# Fitting a helical minibinder to an acidic site on a MazG-like protein

A site that mixes carboxylates with exposed nonpolar side chains poses a chemical problem: a binder has to cover the greasy parts without stripping water from charges it cannot pair. Here that site belonged to an NTP pyrophosphohydrolase MazG-like domain-containing protein, and the design was a 74-residue minibinder.

Target sequence: MHLKFKHLLEISAKLRAEGGCPWDREQTLETMRPLVLNEAQELSEAIEHARSAPTKKNIENIEEEIGDVLFCLIMISQIAREKGHFDIGTVLEKNARKLISRHTWVFGDDKAETAEEALALWKKNKQKEK

Starting binder: HNHGGDYSNLSPEEIRYLRKRIRRVKRSMKALKRMIAEAEQAGDRERAERLKRLYRVSEEYLRQLREMLREAEQ

A model of the two together, with the target as the first chain:
């Protein structure tokens, strides 16, 4: 799994490198906006289709649409890296740090047995993040 | 502009990917037309010109993808 994600990162970089795909090379953060919205819509539709008709084909279509959304997110990160803004590594690190710090009943020593207790801790932990 | 490759042996999965890529480019071009019109109305000539370049690149890419699909379906 780890090597397959890295391979997708390498593919996105190669598509934009010199000699890559002219269409992918011309994309900007602005032009990626309609592309990612379209793929998100297709994933949403794939999930509904599988709910209403859970065939093997409809389940496999969810897998394909997840890949397409992932590719768009990776391409956005690649463009941002080229602009000196950030990269996929800092995106992943910041999100993981946020999730861990807010869920202290999972990753720390706090206790929450009910949704109300978990929400209270989540709010308290969010307030401590400055 | 004859690109000439041999695409007659594409797998069903490769053909499905190609059709999806074509749809993606077409939808991007539709959004680009709206974005270009907005840039022109705002008087943002540099933005409009950048978007028009992508539109022209998209037209050529779409032509290539359609040629590949046509050869694969012969």
């Amino acid at each position: 799994m780890h090597l397959k994600f890295k391979h997708l990162l390498e593919i996105s970089a190669k598509l934009r490198a010199e000699g890559g795909c002219p269409w992918d090379r011309e994309q900007t953060l602005e032009t990626m906006r309609p592309l990612v919205l379209n793929e998100a819509q297709e994933l949403s539709e794939a999930i509904e289709h599988a709910r209403s008709a859970p065939t093997k084909k409809n389940i496999e279509n969810i897998e394909e649409e997840i890949g397409d959304v992932l590719f768009c997110l990776i391409m956005i990160s690649q463009i941002a890296r080229e602009k000196g803004h950030f990269d996929i590594g800092t995106v992943l690190e910041k999100n993981a740090r946020k999730l861990i710090s807010r869920h202290t009943w999972v990753f720390g020593d706090d206790k929450a047995e009910t949704a109300e207790e978990a929400l209270a801790l989540w709010k308290k932990n969010k307030q401590k993040e400055k | 502009h004859n690109h000439g490759g041999d695409y007659s042996n594409l797998s069903p999965e490769e053909i499905r990917y190609l059709r999806k890529r074509i749809r993606r480019v077409k939808r991007s071009m539709k959004a680009l037309k709206r974005m270009i019109a907005e840039a022109e109305q705002a008087g943002d000539r540099e933005r409009a010109e950048r978007l028009k370049r992508l539109y022209r690149v998209s037209e050529e890419y779409l032509r290539q993808l359609r040629e590949m699909l046509r050869e694969a379906e012969q």

All structures and binding effects below were computed, and none were measured. Each step edited the parent sequence, meaning the best design up to that point. Target residues are always marked as such, and all others are the binder's.

## Around the target's tryptophan

The first step evaluated Lys26 to Arg, and this binder was predicted to bind about as strongly as the parent sequence. Neither side chain at this helix 1 position made steady contact with the target, so Lys26 stayed.

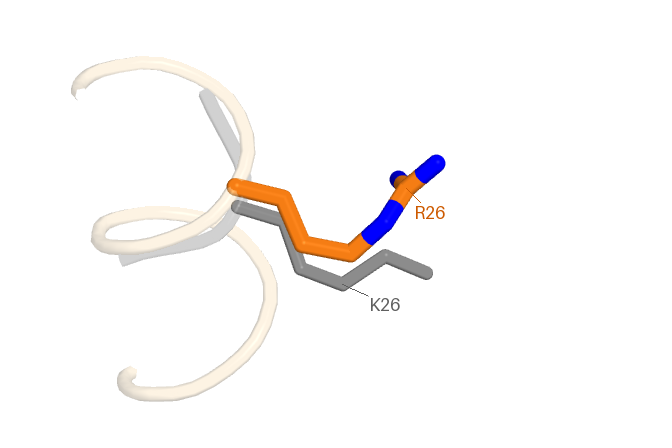
Lys26 to Arg, with the old side chain gray and the new one orange; target residues, blue in close-ups, are too distant to appear here. Each close-up shows one of several predicted models, with close polar atoms joined by dashes; only those that persist from model to model count as bonds in the text.

The predicted verdict on Ser58 to Ala was reduced binding. On helix 2, Ser58 had hydrogen-bonded to target Trp23, and the alanine variant could not be placed reliably on the target. Since alanine lacks only the hydroxyl, that bond probably helped position the helix. Serine stayed.

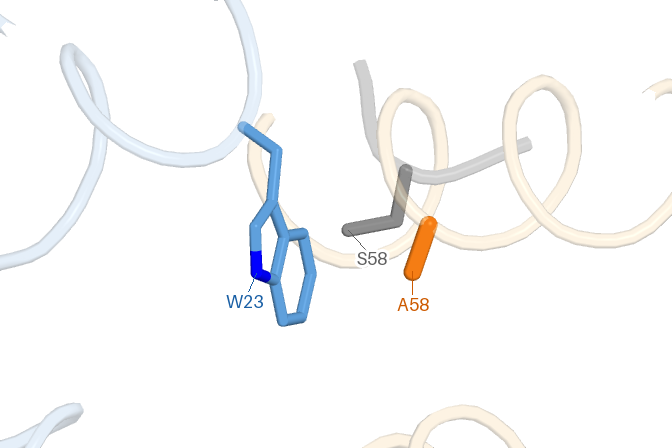
Ser58 to Ala beside target Trp23.

With Arg21 to Met, the modelled interface was likely equal to that of the parent sequence. This helix 1 arginine had rested against target Trp23 and formed a salt bridge with target Asp24. Methionine kept only the packing, suggesting that the bridge was dispensable. The edit was not kept.

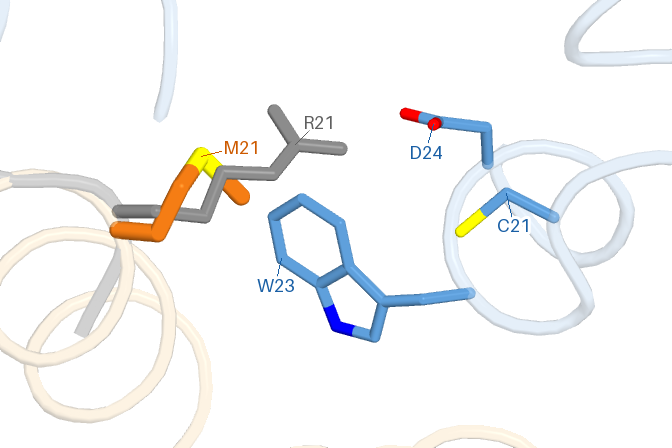
Arg21 to Met with target Cys21, Trp23 and Asp24.

If I had to sum up the prediction for Arg21 to Gln plus Ser28 to Phe in a word, it'd be better. Ser28, on helix 1, had only grazed target Trp23 and Leu35, whereas the phenyl ring lay against target Trp23, Gln27, Thr31, Pro34 and Leu35. Gln21 gave up the salt bridge and most of the tryptophan contact, and Leu54 lost its packing with target Gln27. Covering more nonpolar surface plausibly outweighed those losses, although this step did not separate the edits. Both were carried forward.

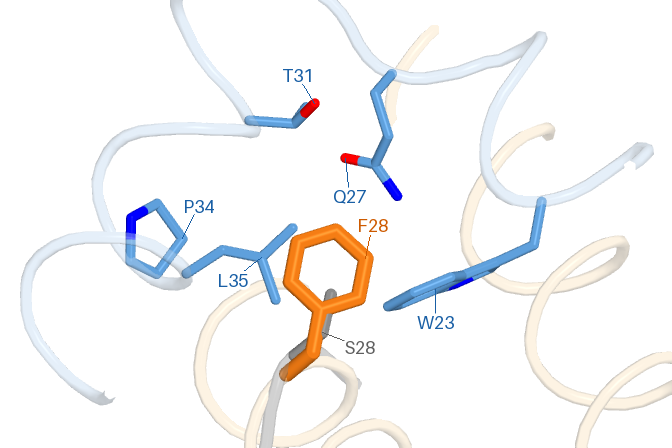
Ser28 to Phe among target Trp23, Gln27, Thr31, Pro34 and Leu35.

## Early helix 1 and the N-terminal loop

The computed binding call for Tyr17 to Leu was a gain. Tyrosine had no stable target contact and leucine merely brushed target Glu64, while Glu13 came near that same negative charge. These contacts did not explain the gain. Leu17 joined the parent sequence.

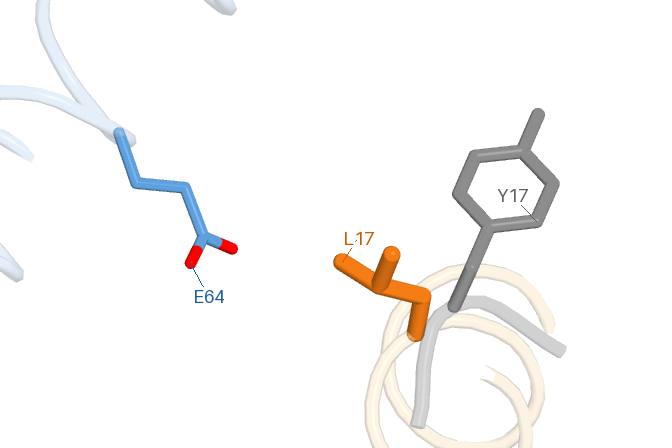
Tyr17 to Leu near target Glu64.

Evaluating Asp6 to Asn gave a binder expected to match the parent sequence. The edit removed a negative charge from the loop, but neither residue engaged the target, and it was set aside.

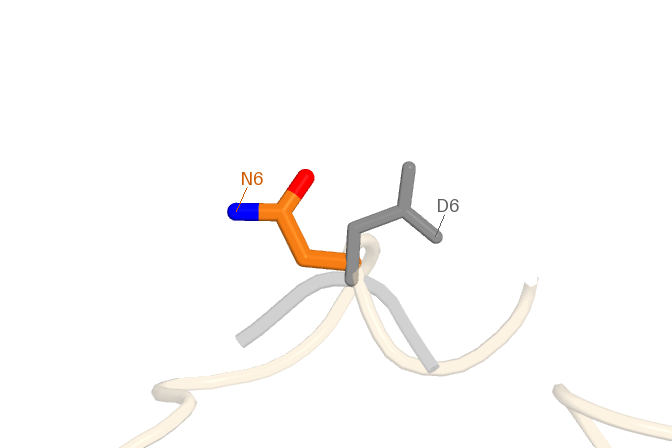
Asp6 to Asn, with no target residue near enough to draw.

## Where both helices meet the target

The predicted verdict on His3 to Asn, Asp6 to Asn, Ala31 to Val and Leu54 to Asn together was improved binding. The loop positions still had no steady contacts, and Val31 on helix 1 sat against target Pro34 as alanine had. On helix 2, Leu54 had leaned on target Glu26 and Thr31, while Asn54 kept the former contact and hydrogen-bonded to target Gln27. Arg53 also gained packing with target Glu26, and Met35 lost it with target Thr31. An amide may have suited this polar edge better than leucine, but no edit could be credited alone. All four were carried forward.

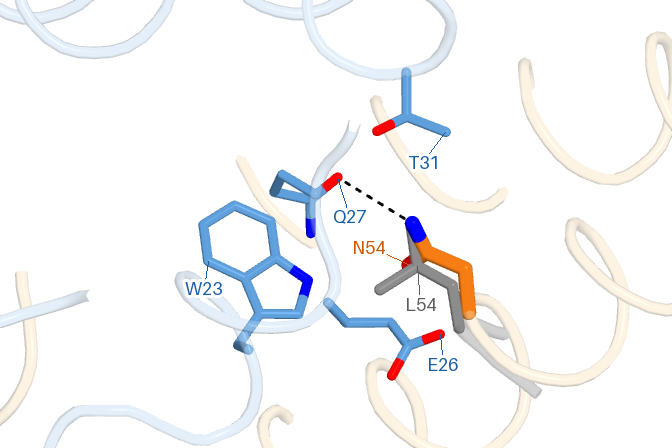
Leu54 to Asn with target Trp23, Glu26, Gln27 and Thr31.

With Phe28 to Ser, the modelled interface was likely worse than that of the parent sequence. The ring's broad packing shrank to target Leu35 alone, and Val57 lost target Pro22. New contacts elsewhere, including a hydrogen bond from Asn54 to the backbone of target Glu26, apparently did not compensate. This reversal isolated the value of Phe28, which stayed.

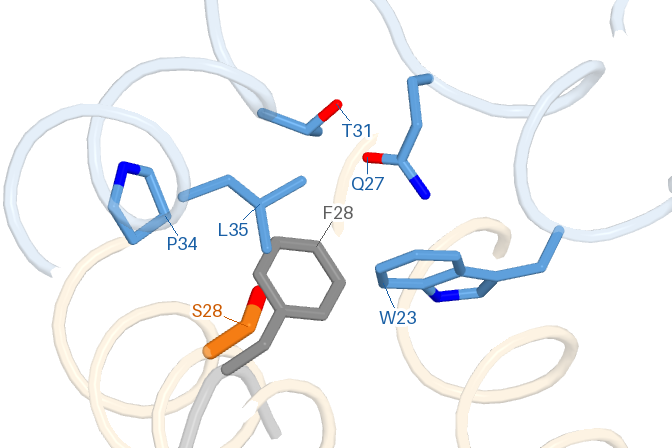
Phe28 to Ser among target Trp23, Gln27, Thr31, Pro34 and Leu35.

In a word, the prediction for Asn54 to Leu plus Tyr61 to Phe was worse. Leucine regained packing with target Thr31 but could not hydrogen-bond to target Gln27. Farther along helix 2, either ring at position 61 lay against target Cys21 and Trp23. The lost bond was a plausible cause, though the edits came together. Neither was kept.

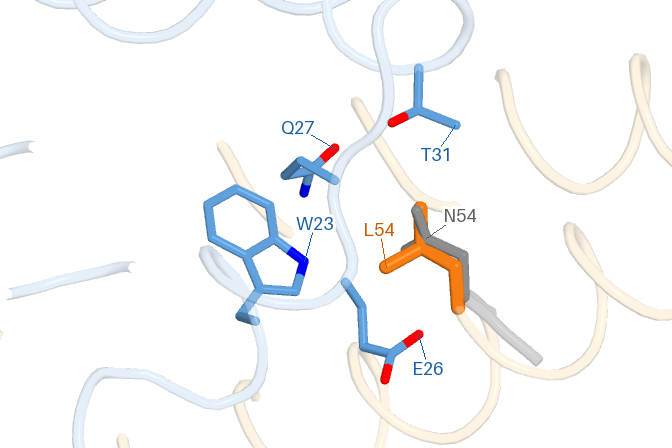
Asn54 to Leu with target Trp23, Glu26, Gln27 and Thr31.

The computed binding call for Leu51 to Ala plus Val57 to Lys, both on helix 2, was a large loss. Leu51 had only skimmed target Glu30 and Thr31, whereas Val57 had nestled against target Pro22, Trp23 and Glu26. The variant gave no trustworthy complex. A long, charged side chain may have fitted poorly against those rings, but shortening Leu51 could also have mattered. Both edits were dropped.

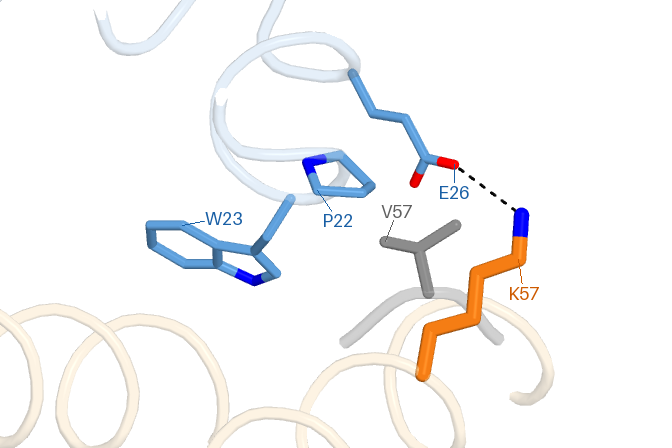
Val57 to Lys beside target Pro22, Trp23 and Glu26.

Evaluated alone, Tyr61 to Phe gave a binder predicted to bind about as strongly as the parent sequence. Packing with target Cys21 and Trp23 survived, so the hydroxyl seemed unnecessary. This pointed to Asn54 to Leu as the costly edit in the earlier pair. Tyr61 stayed.

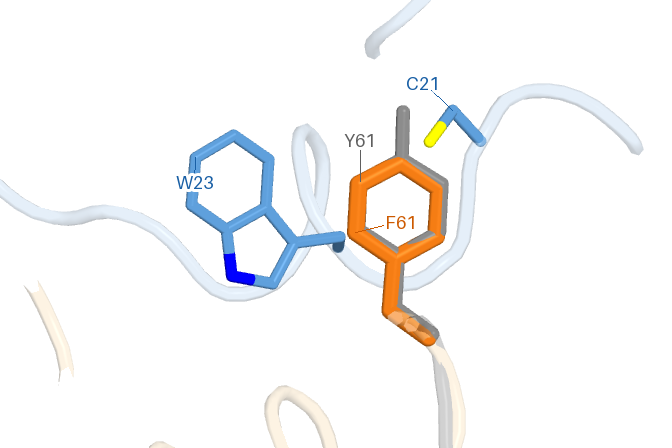
Tyr61 to Phe beside target Cys21 and Trp23.

## The binder's periphery and the edge at target Glu26

The predicted verdict on Arg34 to Glu was unchanged binding. Neither residue at this helix 1 position held a target contact, which probably explained why a charge reversal was tolerated despite the acidic site. Arg34 stayed.

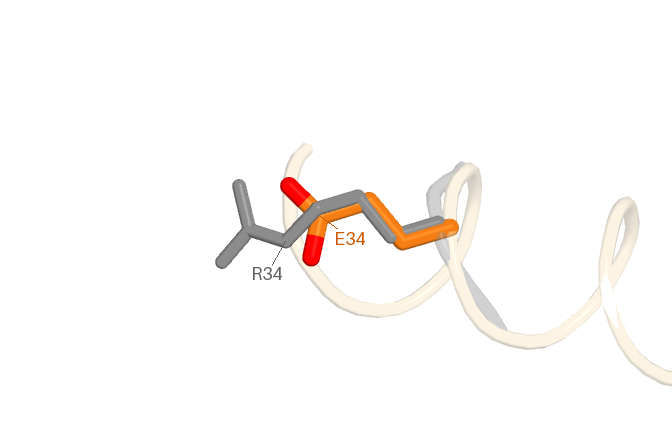
Arg34 to Glu, with no target residue within drawing range.

With Asn2 to Phe, the modelled interface was likely on a par with that of the parent sequence. Like the asparagine in this loop, the ring found no lasting partner on the target, and it was not adopted.

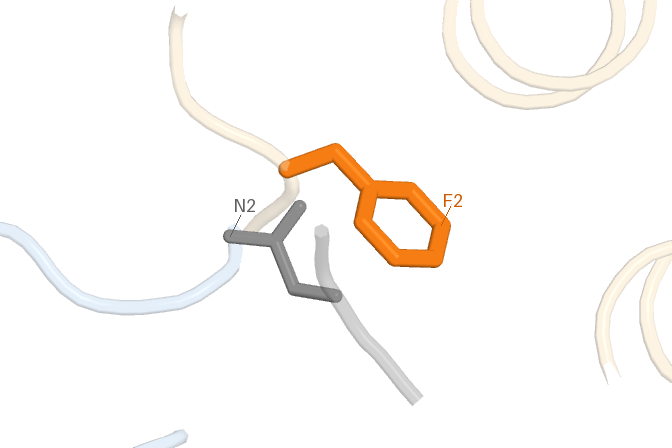
Asn2 to Phe, with the old binder laid onto the new pose and no target residue close enough to show.

My one-word summary of the prediction for Asn2 to Val plus Asn54 to Lys would be worse, and by a wide margin. Val2 made no steady contact. Lys54 formed a salt bridge with target Glu26, hydrogen-bonded to its backbone and touched target Thr31. However, the bond to target Gln27 disappeared, Phe28 lost its packing with that glutamine, and Arg53 lost both its packing and its salt bridge with target Glu26. Lysine may have competed with an existing charge partner, although its effect was not isolated. Neither edit was kept.

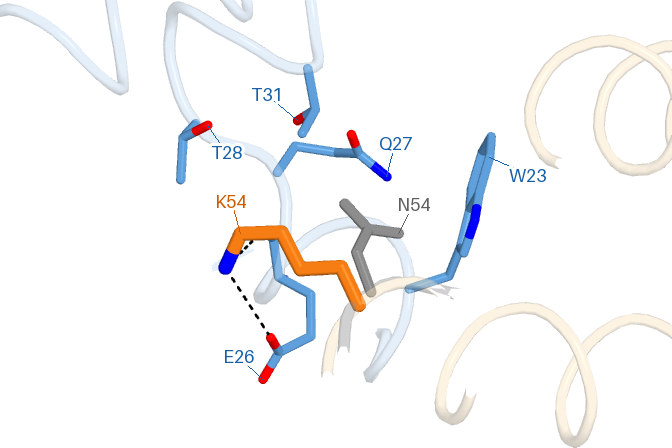
Asn54 to Lys with target Trp23, Glu26, Gln27, Thr28 and Thr31.

## The middle of helix 1

The computed binding call for His1 to Asn, Arg24 to Val, Leu32 to Asp and Arg53 to Lys was a large loss. Arg24 had bridged target Glu39 and Asp68, Arg53 had paired with target Glu26, Leu32 had lightly touched target Thr31, and His1 had no steady partner. No reliable bound arrangement emerged. Removing the Arg24 bridges or adding a carboxylate near an acidic surface could each have hurt, but the cause remained unresolved. All four edits were discarded.

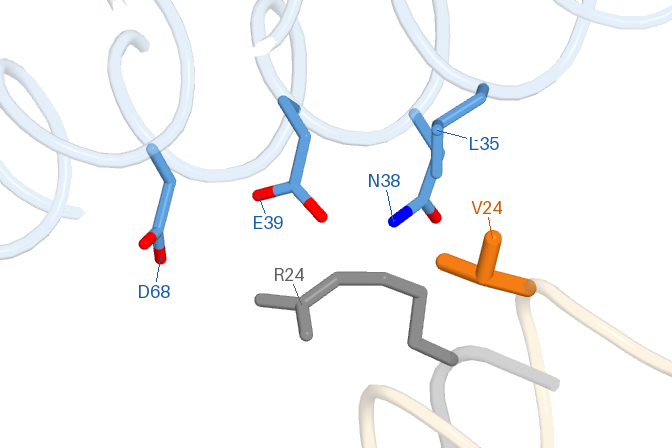
Arg24 to Val with target Leu35, Asn38, Glu39 and Asp68.

Evaluating Phe28 to Arg gave a binder predicted to bind far more weakly than the parent sequence. Phenylalanine had spanned the patch around target Trp23, Pro34 and Leu35, while the arginine variant could not be positioned with confidence. Burying a charge against that largely nonpolar patch was probably costly. Phe28 stayed.

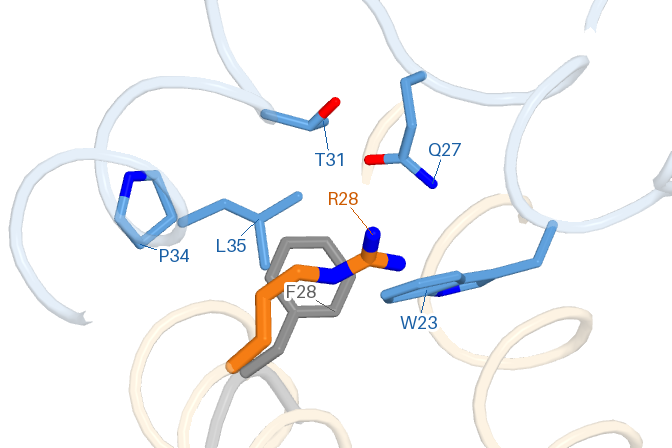
Phe28 to Arg among target Trp23, Gln27, Thr31, Pro34 and Leu35.

With Phe28 to Val plus Asn54 to Phe, the modelled interface was likely worse than that of the parent sequence. Valine still reached target Trp23, Pro34 and Leu35 but missed target Gln27 and Thr31. Phe54 covered those two, along with target Trp23 and Glu26, without supplying asparagine's hydrogen bond. Arg24 gained some packing, while Arg53 and Val57 lost some. A ring on helix 2 apparently could not replace the earlier arrangement, and neither edit was kept.

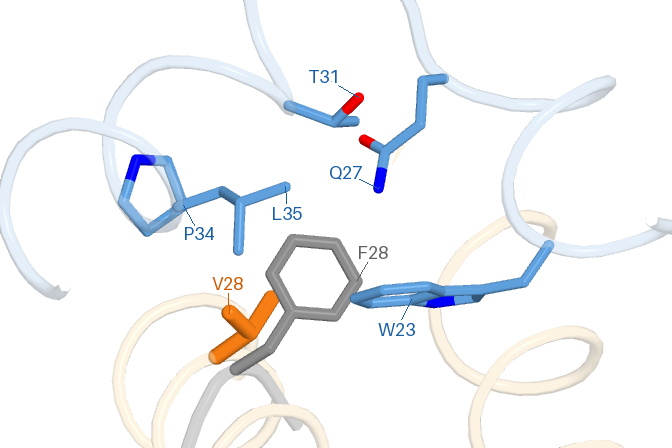
Phe28 to Val among target Trp23, Gln27, Thr31, Pro34 and Leu35.

## The whole interface

The best design carried His3 to Asn, Asp6 to Asn, Tyr17 to Leu, Arg21 to Gln, Ser28 to Phe, Ala31 to Val and Leu54 to Asn. It was predicted to bind far better than the starting binder, with a confidently modelled interface.

Final binder: HNNGGNYSNLSPEEIRLLRKQIRRVKRFMKVLKRMIAEAEQAGDRERAERLKRNYRVSEEYLRQLREMLREAEQ

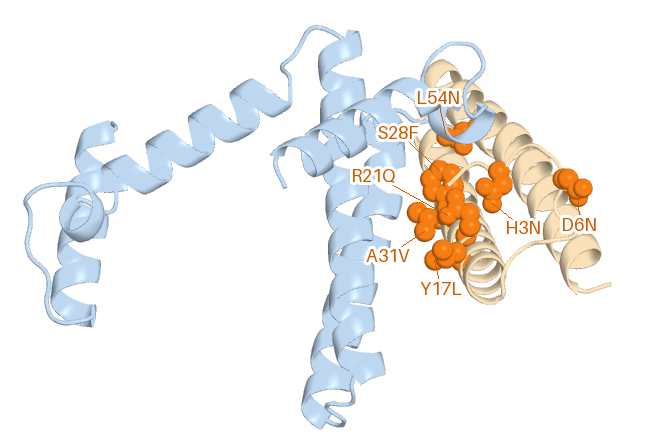
The final complex, with the target pale blue, the binder pale orange and side chains that differ from the start as orange spheres.

The predictions favored a nonpolar center with polar partners around it. Phe28 had the clearest support, covering target Trp23, Pro34 and Leu35, while Val25, Val57 and an aromatic ring at position 61 also surrounded the tryptophan. Small hydrogen-bonding side chains were preferred at two positions: Ser58 for target Trp23 and, by inference, Asn54 for target Gln27. Leucine beat tyrosine at position 17 for unclear reasons.

Around that center, Arg16, Lys20, Arg24, Arg27, Arg47 and Arg53 paired with target carboxylates, though none was tested alone. The predictions argued against serine or arginine at position 28 and against removing the Ser58 hydroxyl. Less directly, combined edits counted against lysine at position 54 or 57 and against losing Arg24, suggesting that positive charge suited this target where it met an acid without disturbing the packing or an existing pair.